We start with a nanobody of 122 residues, which sits with all three of its CDR loops against a patch of helices and neighboring loops. Its target is a molybdopterin-guanine dinucleotide biosynthesis protein B (MobB) domain-containing protein from Paenibacillus. Every structure and outcome here is a computed prediction, untested in the laboratory.

Here is the target: MRHLNNSTGRGRLRLQKSSSRRVSGVQRRSISPTATPGSDNDRAALSKPAVCQIVGYKNSGKTSLVCALIPLLKQGGKCVAVIKHDGHEYDMDHPGTDTWKQRQAGAMAVAITSPARTSIIEERGSSLSELIRGFSGYDYVLVEGFKQEAYPKIVLIRRPEDLELLQKTRNIAAIAAWEQMIPYIHSLVPGKQAQVFQINDTAGMANLLHQQRSNFQNFNI

And here is the starting nanobody, numbered sequentially along its chain: QVQLQESGGGLVQPGGSLRLSCAASGFTFEFYDMSWVRQAPGEGREWVSRIEALEGGTYYADSVKGRFTIARDNVKNTLYLLMDSLKSDDTAVYYCARKGRGGDEGDEFAYWGQGTQVTVSS

Computed backbone of the complex, before any changes:
């Protein structure tokens, strides 16, 4: 009987950073050499990113929420990066491309770049903290998944079984809930004071990230 | 790990009654819908009954309505099926079952007990 604890073979790509790391010809948010530590509000632009996890069980709306938050968080010239956990084999490359052929030949990493886009594929796993460090030049990092990690998070509640996440996850900054689930939430998280949003209140959730930004930076890189 | 273990099956005469139990562990029982499914000899599996999480709404296959009662004890993490007015057609292995998270496997059940035999013989 085949018992595989995760994929140990080299069948497909492991979780990799994508070209979205540097979006669409926009330079990474750089720390200017003229910026001096110790200045007032400009120091927030030199600090680590605000990191927010978006967690939920399958079909809870994680990807839709991430996609809805990005344009709202980009306001004011802010740069947003995304990290996604995938527990299955995944390949963002296509069979037959030059990079695909090079990886089939055994390359452990490839990079391809143009004036508008860079993609990097590494044939190894990365920790969430390592990936976040790779995005230190961004204002926001949204993390889809990684339920056991302790970064500040929005927890999505669509169905009764999703309520388990309120007891099994740490550092819940907010709960995004389908309307039918809202009555059940207030009694399940003693001592937590996470704000509850209807799932479609994406403006409210983006505003939380803007106005309470320091709460999403309270971690060590 | 999700574990489901049925008990309470046995041999009974037509018109008789049985109570099945299913002990559940490895998950937060009260947050999940729970179901009974049966399989008669040489046949496919047939859904029998479901009890909803939280509010406890109950649903029954037409073949058992009015004769079977599903119940749950969220303190003891136990699912019950009270079977009255049993008929020979009720002879089957009865399984306690739970769906996977997120529901996108359609109506398929991801977790099953080992089953308990119910035999209704004249």
């Amino acid at each position: 009987m085949r018992h595989l604890n995760n994929s140990t073979g080299r069948g497909r790509l492991r979780l990799q950073k994508s070209s979205s790391r540097r979006v669409s010809g926009v330079q990474r948010r750089s720390i200017s050499p003229t910026a001096t530590p110790g200045s007032d509000n400009d120091r927030a632009a030199l600090s680590k990113p605000a990191v927010c996890q978006i967690v939920g069980y399958k079909n809870s709306g994680k990807t839709s929420l991430v996609c809805a938050l990005i344009p709202l968080l980009k306001q004011g010239g802010k740069c947003v990066a995304v990290i996604k956990h995938d527990g299955h084999e995944y390949d963002m490359d296509h069979p037959g491309t030059d990079t695909w052929k090079q990886r089939q030949a055994g390359a452990m990493a490839v990079a391809i770049t143009s004036p508008a886009r860079t993609s990097i594929i590494e044939e190894r796993g990365s920790s969430l903290s390592e990936l976040i460090r790779g995005f230190s030049g961004y204002d926001y990092v949204l993390v889809e998944g990684f339920k056991q990690e302790a970064y500040p998070k929005i927890v999505l509640i669509r169905r009764p079984e999703d309520l388990e996440l309120l007891q099994k996850t740490r550092n819940i900054a907010a709960i995004a809930a389908w309307e039918q689930m809202i009555p059940y939430i207030h009694s399940l998280v003693p001592g937590k004071q996470a704000q509850v949003f209807q799932i479609n209140d994406t403006a409210g959730m983006a505003n939380l990230l803007h106005q309470q930004r320091s709460n999403f930076q309270n971690f060590n890189i | 790990q999700v574990q489901l273990q049925e008990s309470g099956g046995g041999l009974v005469q037509p018109g008789g009654s049985l109570r099945l139990s299913c002990a559940a562990s490895g998950f937060t029982f009260e947050f999940y819908d729970m179901s009974w499914v049966r399989q008669a000899p040489g046949e496919g599996r047939e859904w029998v009954s479901r009890i909803e999480a939280l509010e406890g709404g109950t649903y029954y296959a037409d073949s058992v309505k009015g004769r079977f009662t599903i119940a749950r004890d969220n303190v003891k993490n136990t699912l019950y099926l009270l079977m009255d007015s049993l008929k020979s057609d009720d002879t089957a292995v009865y399984y306690c079952a739970r769906k996977g998270r997120g529901g996108d496997e359609g109506d398929e059940f991801a977790y099953w007990g080992q089953g308990t035999q119910v035999t209704v013989s004249s």

In CDR1, Thr28 and Tyr32 hydrogen-bond to the target's Glu164, while Phe31 lies against target Leu163 and Leu188. In CDR2, Ala53 and Leu54 cover target Pro160, and Glu55 hydrogen-bonds to target Tyr184. CDR3 brings Arg101 and Gly102 up to the target's loops.

Each variant is compared with the parent sequence, the best design so far. Mutations are always in the nanobody.

Let's begin with Y32R and D104M. Tyr32 rests against target Glu161 and Glu164, while Asp104 only grazes target Asn59. The variant ranks far worse. It has no reliable pose, so we cannot inspect new contacts. Arginine might seem suited to two glutamates, but its charge may not make up for the ring's fit.

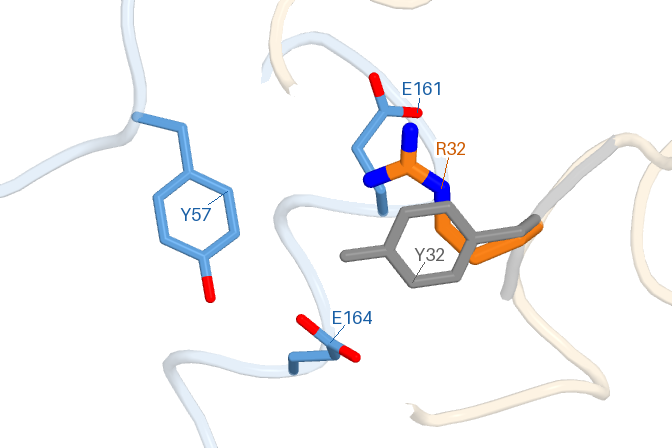
Y32R is laid onto the parent's pose near target Tyr57, Glu161 and Glu164, with the old side chain gray, the new one orange and target residues blue. In every panel, a dashed line is a polar contact in that particular model; a bond that most other predictions lack is treated as absent in the text.

Now take R101Y with G102I. Arg101 leans on target Tyr57 and forms a salt bridge with Glu164, and the Gly102 backbone hydrogen-bonds to target Asn59, Arg159 and Glu161. This pair is predicted to destabilize the complex greatly, leaving the nanobody's placement uncertain. A backbone held so close to the target may have no room for a branched side chain.

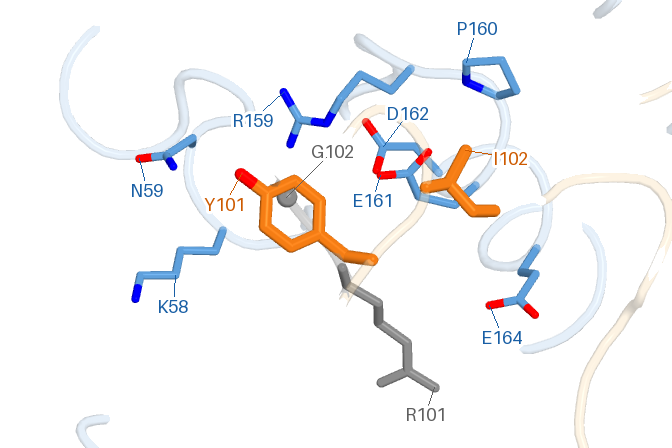
R101Y and G102I are overlaid on the parent's pose, with target residues including Asn59, Arg159, Glu161 and Glu164.

What about G102N with E105A? Gly102 supplies those backbone bonds, whereas Glu105 has no lasting contact with the target. We get a much poorer predicted binder, with no dependable pose. The glycine is the likelier cause, although the pairing doesn't isolate it.

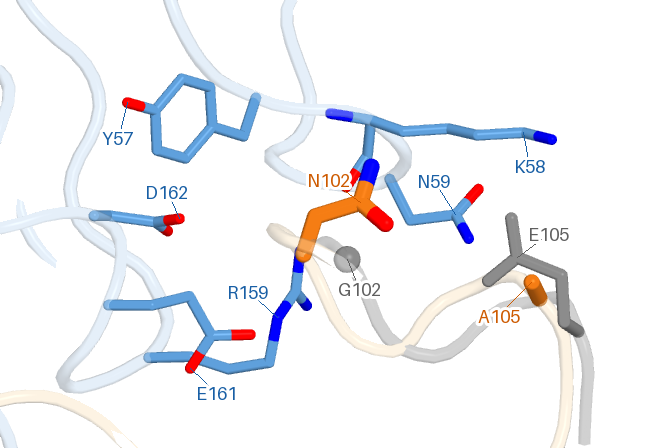
G102N and E105A appear on the parent's pose, among target residues including Asn59, Arg159 and Glu161.

R101W and G102Q replace the arginine on target Tyr57 and the backbone-bonded glycine beside it. Together they are expected to reduce affinity sharply. No clear binding arrangement emerges. Glutamine can form hydrogen bonds, but it probably cannot reproduce glycine's close approach.

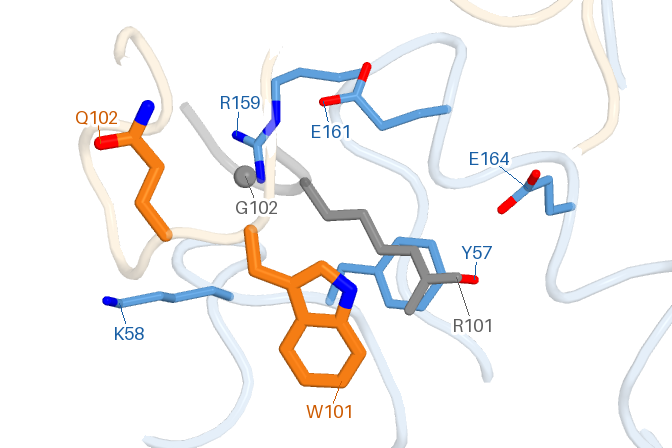
R101W and G102Q are placed on the parent's pose beside target Tyr57, Lys58, Arg159, Glu161 and Glu164.

Next, Y32F removes the hydroxyl from the tyrosine bonded to target Glu164, and E105S changes a residue without a steady partner. The result ranks far worse and cannot be positioned with confidence. Since phenylalanine keeps the ring, the hydroxyl may matter, though an indirect role for the nanobody's Glu105 remains possible.

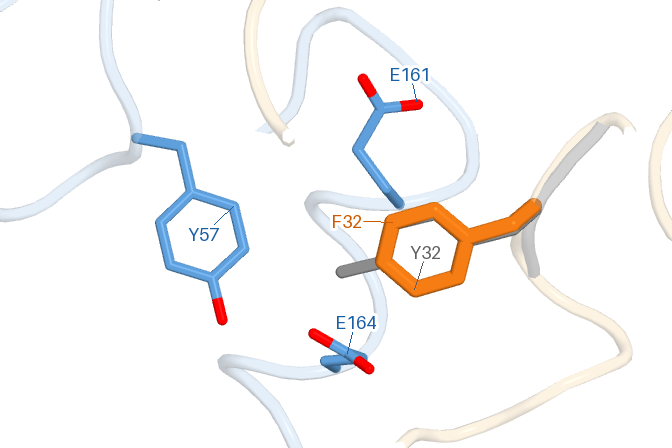
Y32F is superimposed on the parent's pose with target Tyr57, Glu161 and Glu164.

Suppose Y32F comes with R101Y instead. Both original residues engage target Glu164, one by a hydrogen bond and the other by a salt bridge. Predicted affinity is greatly reduced, and the pose is unresolved. The missing hydroxyl is a suspect shared with the previous variant.

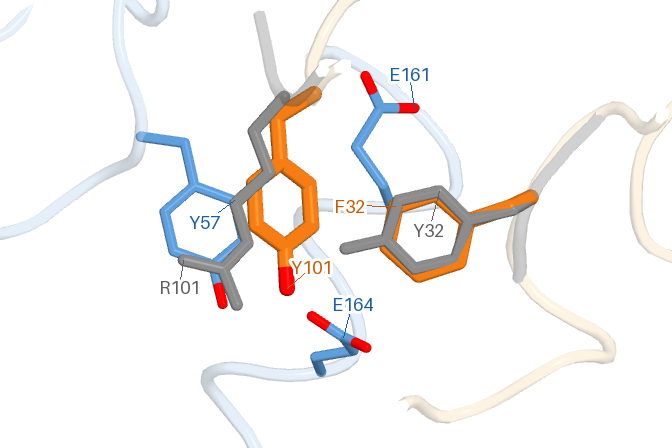
R101Y and Y32F are laid onto the parent's pose near target Tyr57, Glu161 and Glu164.

Another variant combines G100K with R101Y. Gly100 just brushes target Glu161, and Arg101 spans target Tyr57 and Glu164. This is a far poorer predicted binder, without a trustworthy pose. Lysine could complement the acidic surface, but its bulk may disturb the loop, or the tyrosine may be responsible.

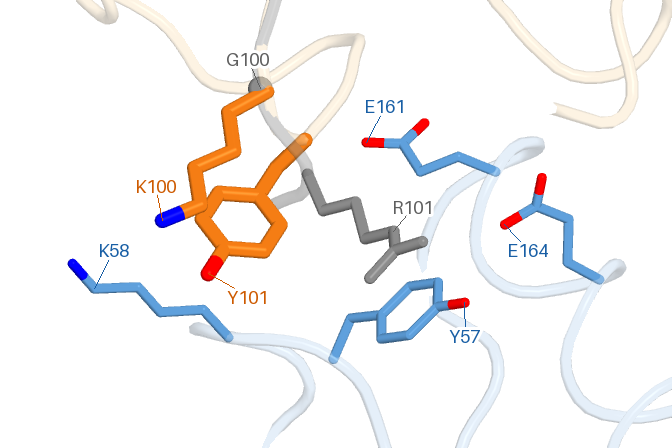
R101Y and G100K are set on the parent's pose with target Tyr57, Lys58, Glu161 and Glu164.

Consider F31T with G102Y. Phe31 packs against target Leu163, Glu164 and Leu188 and shares a backbone hydrogen bond with Glu161, which the nanobody's Gly102 also contacts. The mutations are predicted to destabilize the complex severely, and no convincing pose remains. Threonine probably covers the leucines poorly, while tyrosine may crowd the glycine's site.

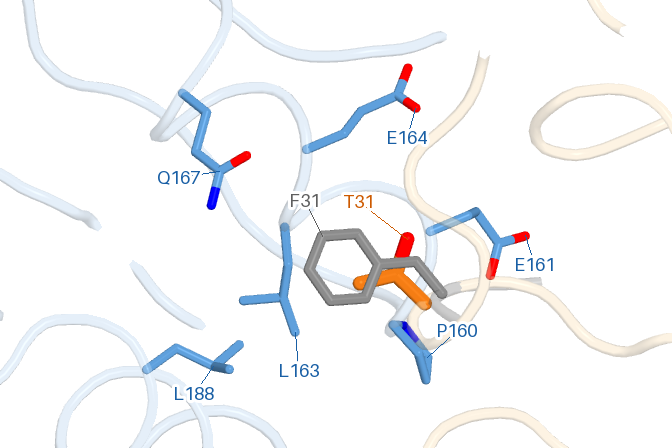
F31T is shown with target Pro160, Glu161, Leu163, Glu164, Gln167 and Leu188.

Now we turn to G57T in CDR2 and G103S in CDR3. Neither glycine touches the target consistently. The variant ranks far better, and both mutations enter the parent sequence. Thr57 still has no steady contact, and Ser103 only skims target Arg159 and Glu161, so their contacts don't explain the gain. Nearby, the nanobody's Asp104 now forms a salt bridge with target Arg159, which loses its bond to the nanobody's Gly102. Either mutation might help by restricting a flexible loop.

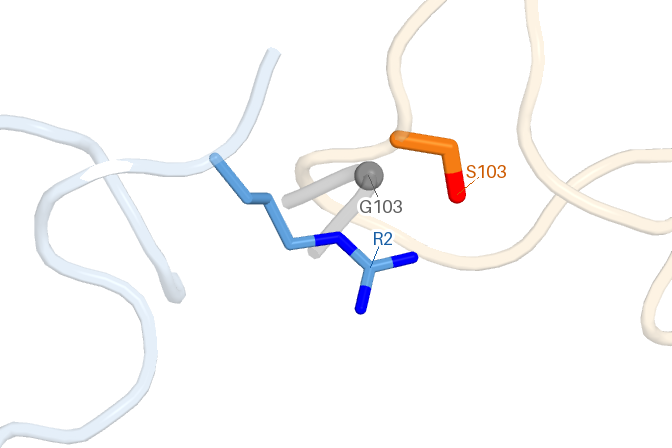
G103S is shown with the target's Arg2.

On this parent we make G102D and D104S. Gly102 bonds to target Asn59 and Glu161, and Asp104 pairs with target Arg159. The combination is expected to reduce affinity substantially. The pose shifts, with Asp102 lying against target Tyr57, hydrogen-bonding to the Lys58 backbone and forming a salt bridge with Lys147. Ser104 finds no stable partner. Elsewhere, Thr28 and Arg101 lose their bonds to target Glu164, and Leu54 leaves target Leu163. The new contacts apparently cannot repay those losses.

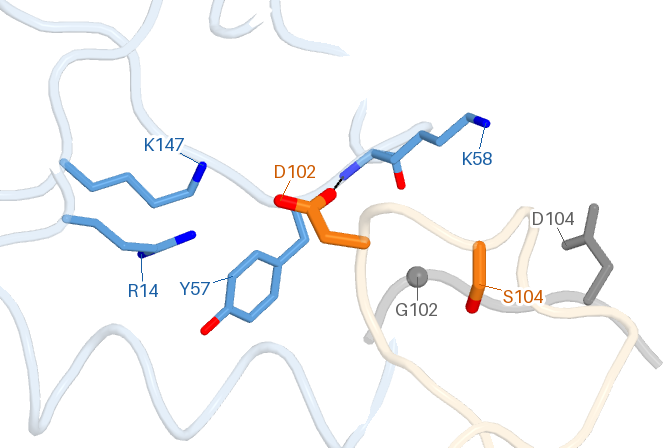
G102D and D104S are shown with the parent laid onto the new pose, alongside target Arg14, Tyr57, Lys58 and Lys147.

Then come G102I and S103L, changing the backbone-bonded glycine and the serine that lightly touches target Arg159 and Glu161. This variant ranks far worse and has no well-defined placement. Two bulky hydrophobic side chains are probably a poor match for such a close, polar site.

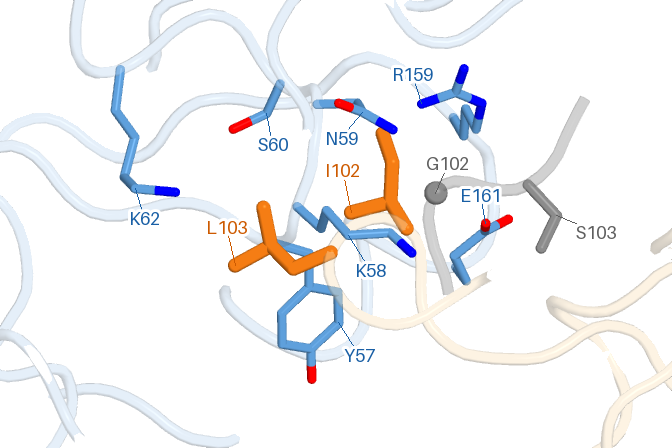
G102I and S103L are overlaid on the parent's pose, with target residues including Tyr57, Asn59, Arg159 and Glu161.

What happens with R101E and D104E? Arg101 contacts target Tyr57 and bridges to Glu164, near the positive Lys168, while Asp104 pairs with target Arg159. This is a better predicted binder, and it becomes the parent sequence. Glu101 stays against target Tyr57 but gives up the salt bridge. Glu104 keeps the bridge to target Arg159 and adds packing against Asn59. Relief of repulsion from target Lys168 may help, as may the longer reach at position 104, but we cannot separate the two.

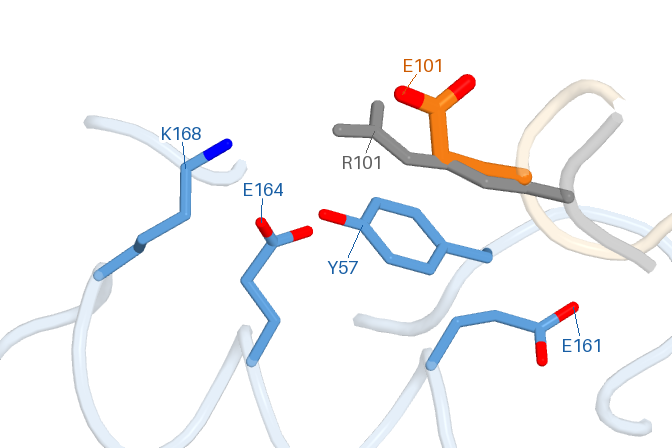
R101E is shown with target Tyr57, Glu161, Glu164 and Lys168.

From there, take F31V with G102Q. Phe31 still covers the target's leucines, and Gly102 still bonds to target Asn59 and Glu161. The pair is predicted to destabilize the complex greatly, with no credible pose. Valine is hydrophobic but may be too short, and glutamine may obstruct the backbone's approach.

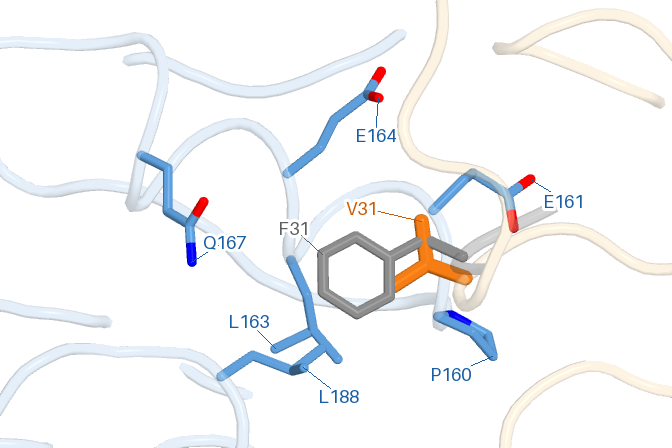
F31V is shown with target Pro160, Glu161, Leu163, Glu164, Gln167 and Leu188.

E101F and G102L replace the glutamate resting on target Tyr57 and the glycine bonded to target Asn59 and Glu161. The variant ranks far worse, and its position on the target is uncertain. Phenylalanine could in principle stack on a tyrosine, but losing the glycine may outweigh any such benefit.

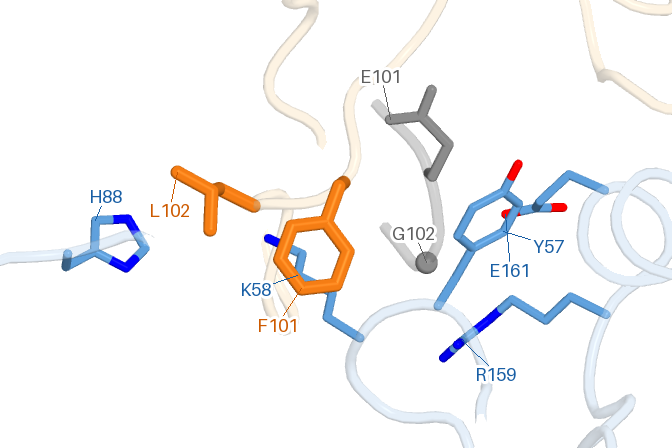
E101F and G102L are laid onto the parent's pose near target Tyr57, Lys58, His88, Arg159 and Glu161.

The best design overall therefore carries G57T, R101E, G103S and D104E: QVQLQESGGGLVQPGGSLRLSCAASGFTFEFYDMSWVRQAPGEGREWVSRIEALEGTTYYADSVKGRFTIARDNVKNTLYLLMDSLKSDDTAVYYCARKGEGSEEGDEFAYWGQGTQVTVSS

It ranks far better than the start, and its interface is predicted with confidence. The Ser103 backbone now hydrogen-bonds to target Arg159, and Thr28 reaches target Gln167 as well as Glu164.

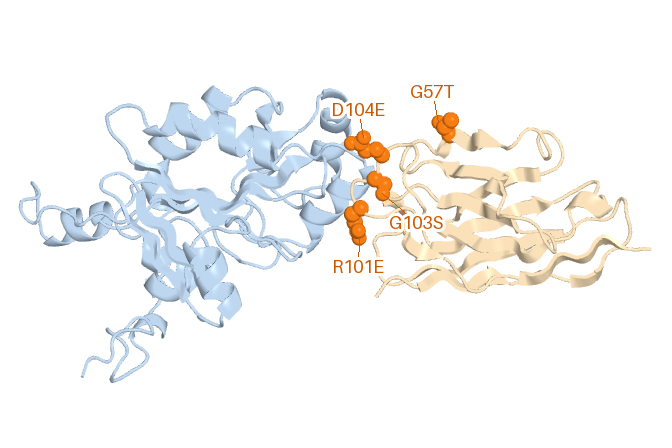
The whole final complex has the target in pale blue and the nanobody in pale orange, with side chains that differ from the start as orange spheres.

So what does this target want? In CDR1, the predictions favor a large hydrophobic ring at position 31 over target Leu163 and Leu188, with the hydroxyl-bearing Thr28 and Tyr32 meeting target Glu164. In CDR2, Ala53 and Leu54 provide nonpolar cover for target Pro160, and Glu55 bonds to target Tyr184, although these positions were never varied.

In CDR3, the predictions favor glycine at 102, with its backbone against target Asn59 and Glu161. They favor glutamates at 101 and 104 as a pair, facing target Tyr57 and Arg159, and serine at 103 together with threonine at the nanobody's position 57.

They disfavor variants that shrink Phe31, replace Tyr32, or put lysine at 100, an aromatic ring at 101 or leucine at 103, though each of these changes comes with a second mutation. The most consistent warning concerns position 102, where every variant given a side chain, whether polar, charged or hydrophobic, is a far poorer predicted binder.